Client: My target is a recombinase family protein from Vagococcus: MASYGYIKKTSEMTKIIEQVNTISQYEVANIFIDDDNTSVEFQVLYESLEKGDSLVITSLSVFEQTLRQLEELFLKLHELNIRLIIVNEGIDTSESSSSNYFRIMLDLVQMEKVVAKQLTLKRMAKARENGIVGGRPSLAQKVIDEIIYLRKQHKKSIRQIASECDVSVGSVYKYVTQNEELNTIVSEKEEFGVR

The starting design is an 84-residue minibinder: MSREEKLARIADAFELVLQLIQAMYDQGDDKNVEHFIQALIRIRKIFEKEGVPRSKLLEILREGAKENTSEEVAEIVMKRVLEA

This is the structural model for those sequences.
């Protein structure tokens, strides 16, 4: 079992000072240091990690990655039961107060993926609504929702829907076609969970 | 990790701290000069406990100081680290 420190040399000297002072207080087998624009030494450290090792950092920001980009790291640290110490956040995954840290972070990554998908669908729906403007005046949204419901749930023809909703065949065709185009885009994009 | 890879990373750690000491010395920031001298002493002691001979660590530190600090700062650092 070995303990390692990691330092990212940022352009901000106060953050470099903080990292040096913090990491130097831990008994580590080695210290890996990257310049601001590289992760070469971190990749060596990452590949060197073995079950039960420890990693000491001042802040997650040393990785300069989004939470989603850190998913692979958290998976590996969790699988190998790595003790992660994040000094500025008061995290030590060997302590009971932080023993679920990796699971919580991985759940947050999954939640971020779900929210990103929901926002994409919302933007596509707004683009469709805005693209309806022109030609015949726009229908009330409740009528549009009924048209789509009858198409999706009851699989009615465009003519049947036009008759039932008292709307022109052209209008029904317009809304059904736009909805099917959006659903095709959504179906072709898959979001994968952390699992 | 090979012994040479470990020693190279120790040299990189010393180099970083020495560069900070020189920068703080140039700015007249005596408080941070002292803090980083203490950091060097702690780092030396940590690696001694990990089995690296003190003489080897001092050799690496001296080479790092030669490359990264003025002669004046190198003399100050080596005296302080030797005394501890």
């Amino acid at each position: 079992m070995a303990s390692y420190g990691y330092i990212k040399k940022t352009s901000e000297m106060t953050k470099i000072i903080e990292q040096v002072n913090t990491i130097s207080q831990y008994e580590v087998a080695n210290i890996f240091i990257d310049d601001d624009n590289t992760s070469v030494e971190f990749q060596v450290l990452y590949e060197s990690l073995e079950k039960g090792d420890s990693l000491v950092i001042t802040s997650l920001s040393v990785f300069e990655q989004t939470l989603r980009q850190l998913e692979e790291l958290f998976l590996k640290l969790h699988e190998l039961n790595i003790r992660l110490i994040i000094v500025n956040e008061g995290i030590d995954t060997s302590e009971s107060s932080s023993s679920n840290y990796f699971r919580i972070m991985l759940d947050l990554v999954q939640m971020e993926k779900v929210v990103a998908k929901q926002l994409t669908l919302k933007r596509m729906a707004k683009a469709r609504e805005n693209g309806i403007v022109g030609g015949r005046p726009s229908l009330a949204q409740k009528v549009i929702d009924e048209i789509i419901y009858l198409r999706k749930q009851h699989k009615k023809s465009i003519r049947q829907i036009a008759s039932e909703c008292d709307v022109s065949v052209g209008s029904v065709y317009k809304y059904v076609t736009q909805n099917e185009e959006l659903n095709t885009i959504v179906s072709e994009k898959e979001e994968f969970g952390v699992r | 990790m090979s012994r040479e890879e470990k020693l190279a990373r120790i040299a990189d750690a010393f180099e970083l701290v020495l560069q900070l000491i020189q920068a703080m010395y140039d700015q007249g920031d005596d408080k941070n000069v002292e803090h980083f001298i203490q950091a060097l002493i702690r780092i030396r002691k940590i690696f001694e406990k990990e089995g690296v001979p003190r003489s080897k660590l001092l050799e690496i530190l001296r080479e790092g100081a030669k490359e990264n600090t003025s002669e004046e700062v190198a003399e100050i650092v080596m005296k302080r680290v030797l005394e501890a």

Where do they meet?

Consultant: Every structure and binding effect here is a computed prediction, not a measurement. The binder uses two helices. Its L16, L20, M24 and F36 cover a hydrophobic patch that includes target I7, M13, I16, I17, V20 and I33. Binder I46, F47 and E50 lie along target E27 to N30, while binder R9 and K49 form salt bridges with target E41 and E27, respectively.

Client: Binder L16, in the first helix, rests against target I7, K9, V20 and I33. Is L16A predicted to bind more strongly than the start?

Consultant: No, more weakly, and no reliable bound arrangement emerges. Alanine is probably too short to fill that hydrophobic space.

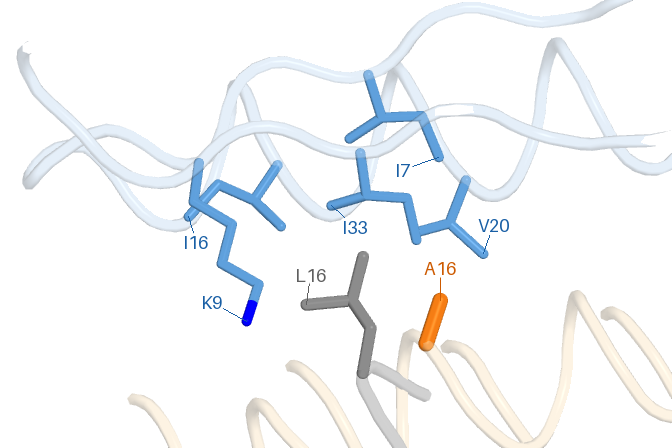
L16A beside target I7, K9, I16, V20 and I33, with the old side chain gray, the new one orange and target residues blue. Only one of the repeated predictions is pictured each time, with dashes for its possible hydrogen bonds; the text goes by what most predictions agree on, which may be fewer bonds.

Client: Binder H35, in the second helix, grazes target N21. Does changing it along with that leucine, as L16W+H35T, push affinity up or down?

Consultant: Down, by prediction, and the binder's placement becomes uncertain. Tryptophan may be too bulky, but the two edits' effects cannot be separated.

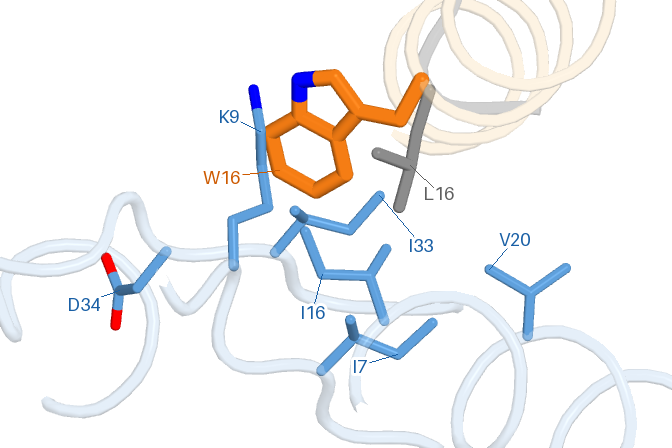
L16W overlaid on the earlier pose, with target I7, K9, I16, V20, I33 and D34.

Client: Binder I46, in the second helix, contacts E27 in a target loop. Is I46Y favourable or unfavourable for binding?

Consultant: Unfavourable, as modelled. There are no dependable new contacts to interpret, though a large aromatic ring may fit poorly against the loop.

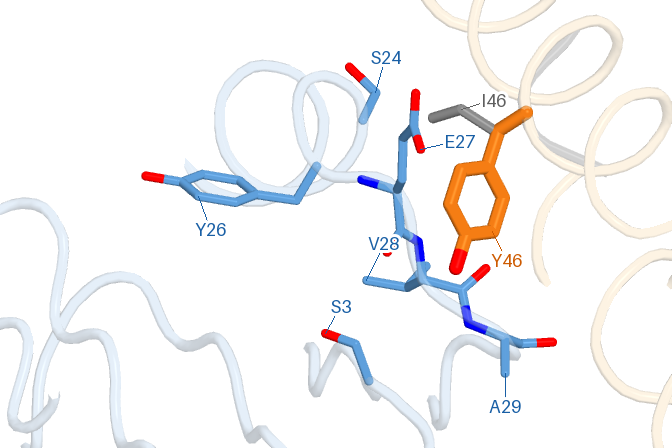
I46Y overlaid on the earlier pose, with target S3, S24, Y26, E27, V28 and A29.

Client: Binder K6, in the first helix, hydrogen-bonds through its backbone to target N30. Hypothetically, would K6M make binding worse or better?

Consultant: Worse, the prediction says, with no clear docking position. Methionine offers the same backbone, so that bond does not explain the loss.

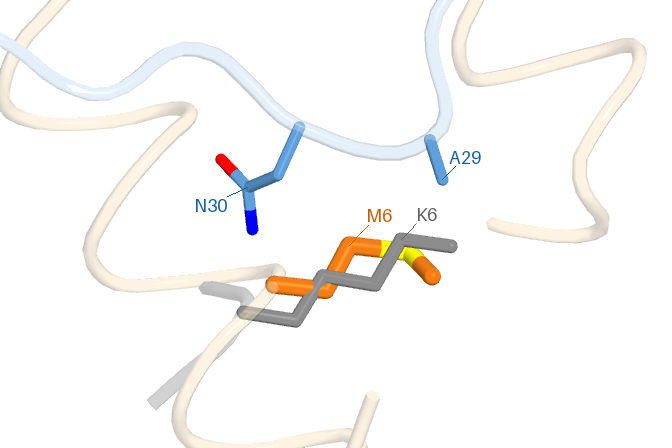
K6M overlaid on the earlier pose, with target A29 and N30.

Client: Binder D12, also in the first helix, just brushes I33 on a target strand. Could D12K weaken the interaction?

Consultant: Unlikely; it is predicted to strengthen it greatly, and becomes the current lead. The lysine lies against target I33 and forms a salt bridge with target D35. Reversing the charge probably turns repulsion into attraction.

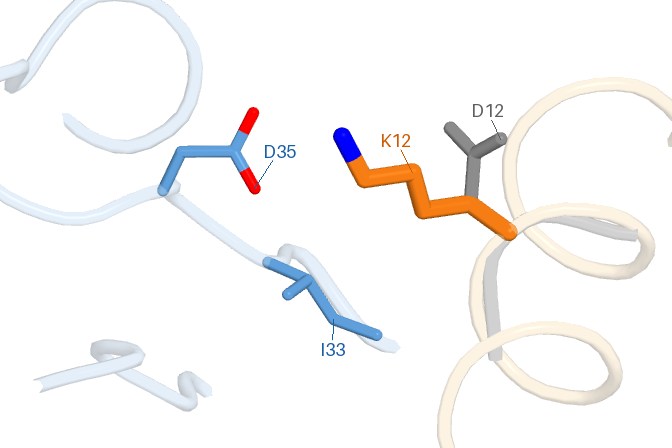
D12K with target I33 and D35.

Client: In the current lead, R42 on the second helix only skims target S24 and Q25. Is the R42E variant a stronger binder?

Consultant: No, it is predicted to be far weaker, without a trustworthy placement. Such light contacts hardly explain that, though glutamate may be repelled by nearby target E27.

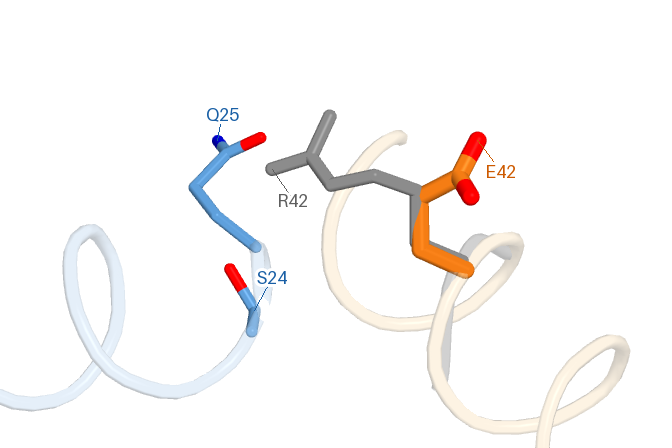
R42E overlaid on the earlier pose, with target S24 and Q25.

Client: Further along that helix, binder K49 makes its salt bridge with target E27. Does K49S move affinity up or down?

Consultant: Predicted affinity goes down. Serine keeps no consistent contact with the target, so losing the charge pair is the likely cost.

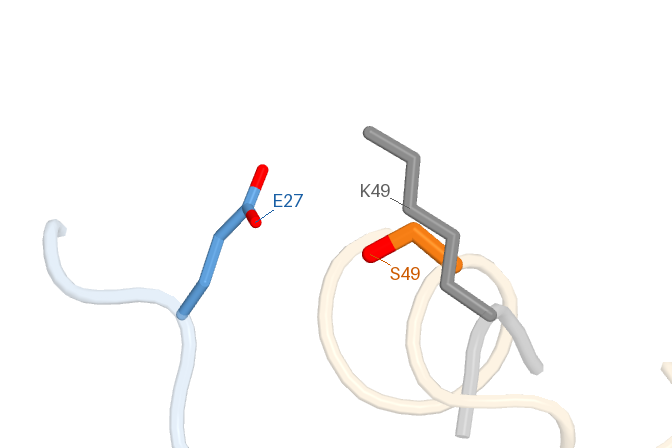
K49S with target E27.

Client: Binder L16 now nestles among target I7, K9, I16, V20 and I33. Tell me whether L16Q is favourable or unfavourable.

Consultant: Strongly unfavourable in the prediction, which leaves the binding geometry unresolved. Glutamine is near leucine in size, but its polar amide probably suits these largely nonpolar neighbours poorly.

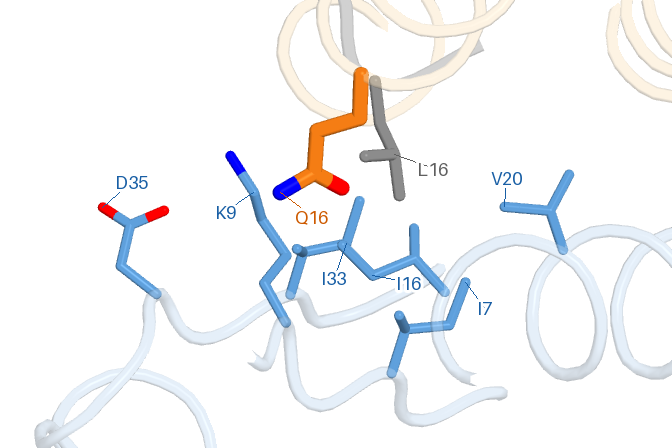
L16Q overlaid on the earlier pose, with target I7, K9, I16, V20, I33 and D35.

Client: Binder E50, in the second helix, leans on target A29. Would E50N make binding worse or better?

Consultant: Better, as computed, so the current lead becomes D12K+E50N. Asparagine keeps that contact and hydrogen-bonds to the backbone of target V28, while binder F47 also reaches target A29. The amide can donate a hydrogen bond, which glutamate cannot, and shedding negative charge near target E27 may also help.

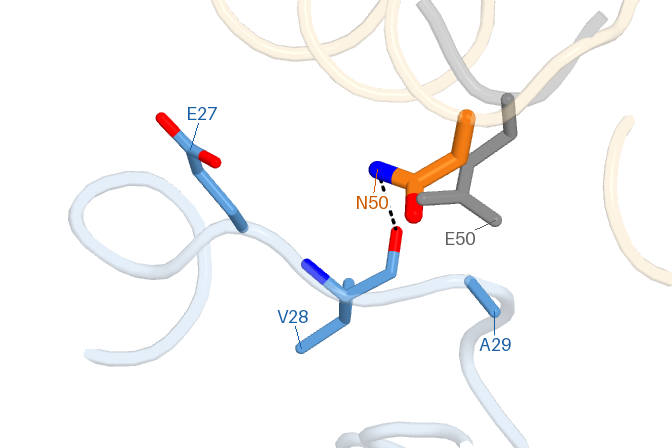
E50N with target E27, V28 and A29.

Client: In the same helix, binder F36 sits against target I17 and V20, while binder Q38 has no lasting target contact. Could F36L+Q38K weaken the interaction?

Consultant: Unlikely; the pair is predicted to strengthen it greatly, and both edits join the current lead. Leucine keeps the same partners, and lysine finds no steady one. Binder V17 gains contact with target V20, and binder A23 and M24 with target M13, although binder H35 loses a hydrogen bond to target N21. The smaller leucine may let the first helix settle closer, or the added positive charge may help; neither edit can be credited alone.

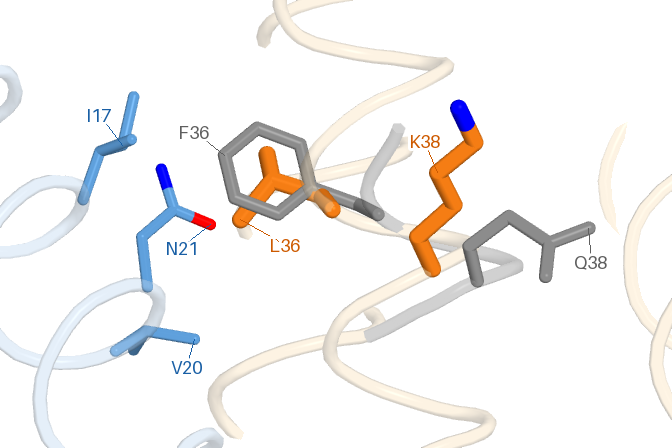
F36L+Q38K with target I17, V20 and N21.

Client: That leaves binder H35 in faint contact with target N21. Is H35L a stronger binder than the current lead?

Consultant: No, it is predicted to be about equivalent, and is not kept. Leucine rests on target N21, binder R42 hydrogen-bonds to that same residue, and binder I46 reaches target S24. However, binder L36 loses target V20, so the changes may cancel.

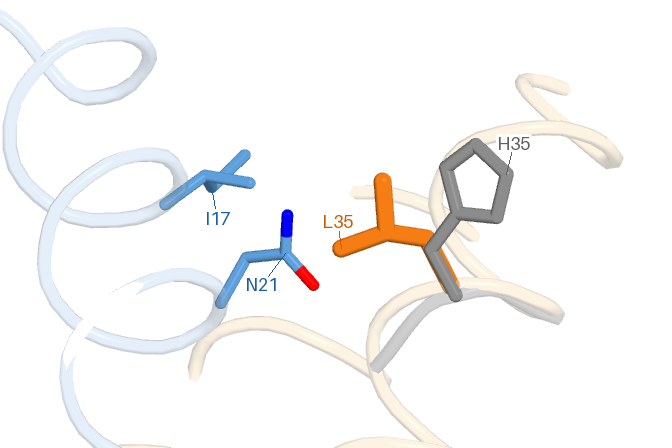
H35L with target I17 and N21.

Client: Binder A39, in the second helix, scarcely reaches V20, N21 and S24 on the target's helix. In your opinion, does A39M push affinity up or down?

Consultant: Neither direction, it seems from the prediction, so the current lead stands. Methionine presses against target V20 and N21, and binder I46 gains target S24. Yet binder V17 and L36 lose target V20, and binder R42 loses target Q25. The longer side chain appears merely to trade contacts with its neighbours.

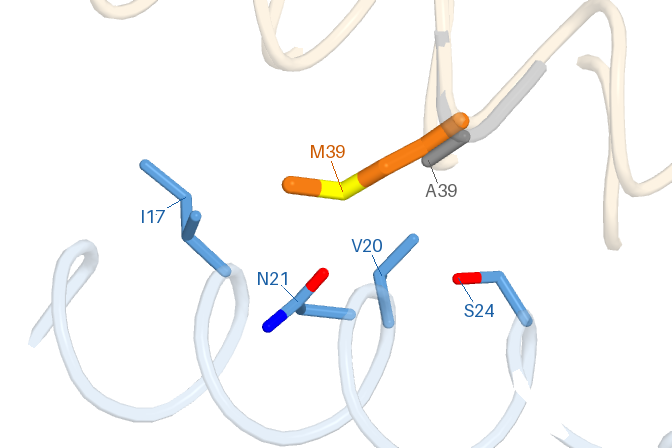
A39M with target I17, V20, N21 and S24.

Client: Binder M24, in the first helix, covers target M13 and I17. Is changing it with that same alanine, as M24W+A39N, favourable or unfavourable?

Consultant: Very unfavourable for modelled binding. Tryptophan keeps both partners, while asparagine touches target V20 and hydrogen-bonds to target N21 and S24. But binder L16 and L36 both lose target V20. The new bonds may not repay the disturbed hydrophobic packing, and either edit could be responsible.

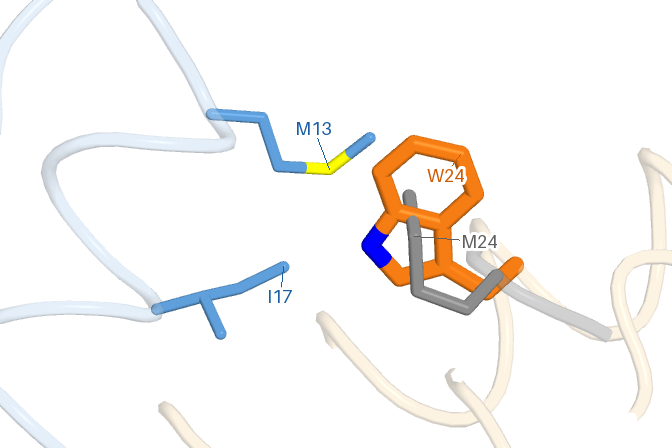
M24W with target M13 and I17.

Client: Binder F47, in the second helix, lies against target strand residues N30 and I31. Hypothetically, would F47H make binding worse or better?

Consultant: Neither, by prediction, and the current lead is unchanged. Histidine only grazes target A29, and binder L16, I46 and K49 lose packing against target I7, V28 and E27, respectively. The contacts do not explain why this costs so little.

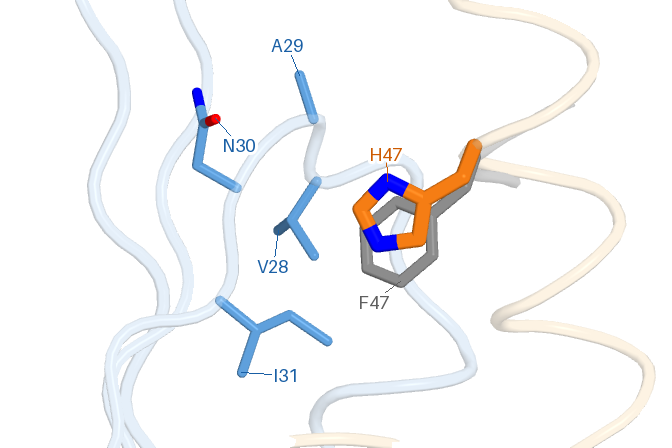
F47H with target V28, A29, N30 and I31.

Client: Binder L16 still meets target I7, K9, I16, V20 and I33, and binder I46 meets target E27 and V28. Could L16H+I46M weaken the interaction?

Consultant: Yes, it is predicted to weaken it greatly. Histidine hydrogen-bonds to target K9 but keeps packing only with target I33, while methionine retains its partners and adds target I31. Binder K12, V17 and L20 also lose packing with target I33, V20 and I17, respectively. A polar ring in the hydrophobic patch is a plausible cause, though it is not tested alone.

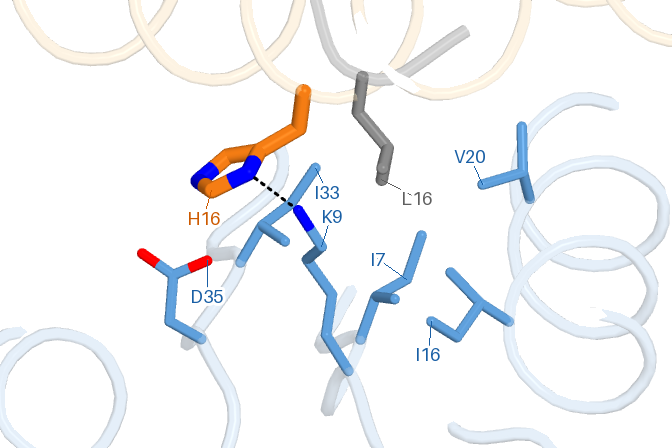
L16H with target I7, K9, I16, V20, I33 and D35.

Client: Binder R9, in the first helix, touches target N30 and F32 and pairs with target E41. Is R9M a stronger binder than the current lead?

Consultant: No, computed binding is about equivalent, so arginine stays. Methionine gives up the salt bridge and contacts target N30 and I31. Binder K6 exchanges its backbone hydrogen bond for new ones to target N30 and the backbone of target A29, while binder I46 and K49 lose some packing on the target loop. These gains and losses may balance.

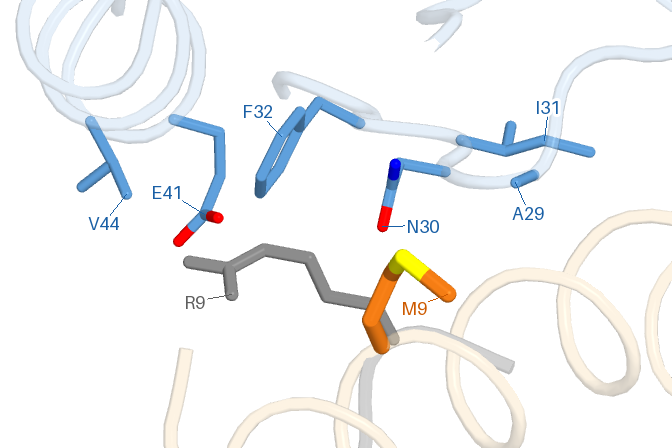
R9M with target A29, N30, I31, F32, E41 and V44.

Client: With binder L16 in the hydrophobic patch and binder K49 paired with target E27, does L16K+K49M push affinity up or down?

Consultant: Far down, in the prediction, and no credible bound arrangement appears. The pair would put a charge among nonpolar residues and remove a salt bridge, and both may contribute.

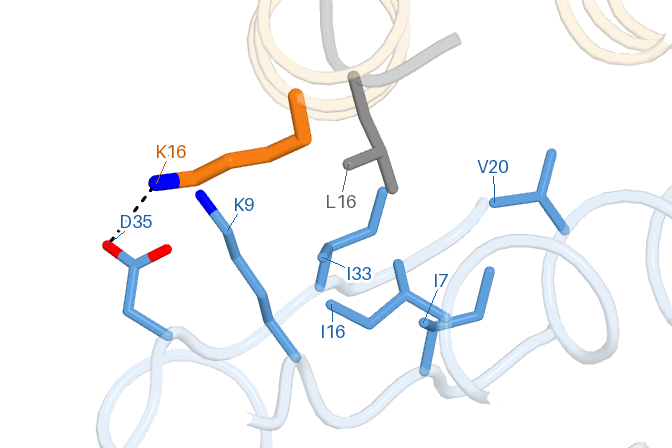
L16K overlaid on the earlier pose, with target I7, K9, I16, V20, I33 and D35.

Client: Which design comes out best overall?

Consultant: The one carrying D12K+F36L+Q38K+E50N. It is predicted to bind far better than the start, with a confidently modelled interface. Its sequence is: MSREEKLARIAKAFELVLQLIQAMYDQGDDKNVEHLIKALIRIRKIFEKNGVPRSKLLEILREGAKENTSEEVAEIVMKRVLEA

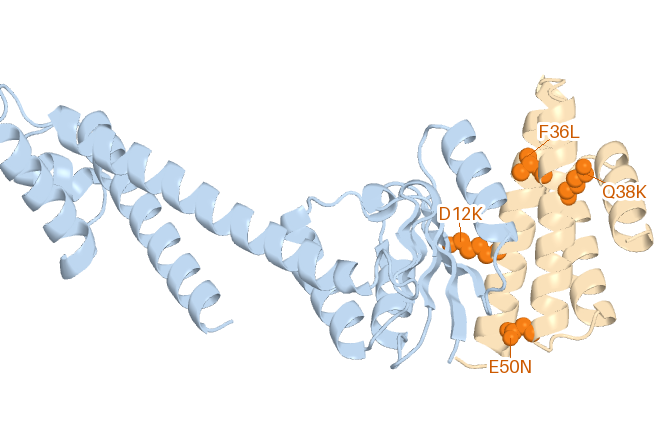
The final complex, with the target pale blue, the binder pale orange and side chains that differ from the start as orange spheres.

Client: What does this target want from a binder?

Consultant: The predictions favour close hydrophobic packing over target I7, M13, I16, I17, V20 and I33, supplied by binder L16, V17, L20, A23, M24 and L36. Leucine looks especially suitable at binder position 16, since every variant replacing it fares worse. Binder L36 is favoured together with K38.

Around that patch, they favour positive or neutral side chains near the target's acidic residues. Binder K12 initially pairs with target D35, though in the final model it lies against target I33 and hydrogen-bonds to its backbone. Binder R42 hydrogen-bonds to target S24, and binder K49 pairs with target E27. Along that target loop, the preferred design also has aliphatic I46 and neutral N50.

The predictions argue against small, very bulky or polar residues at binder position 16, acidic ones at 12, 42 and 50, and the edits K6M, I46Y and K49S. Binder positions 9, 35, 39 and 47 each tolerate a substitution without gaining from it. Extra contacts bring no predicted benefit in the variants that also give up existing packing on target V20.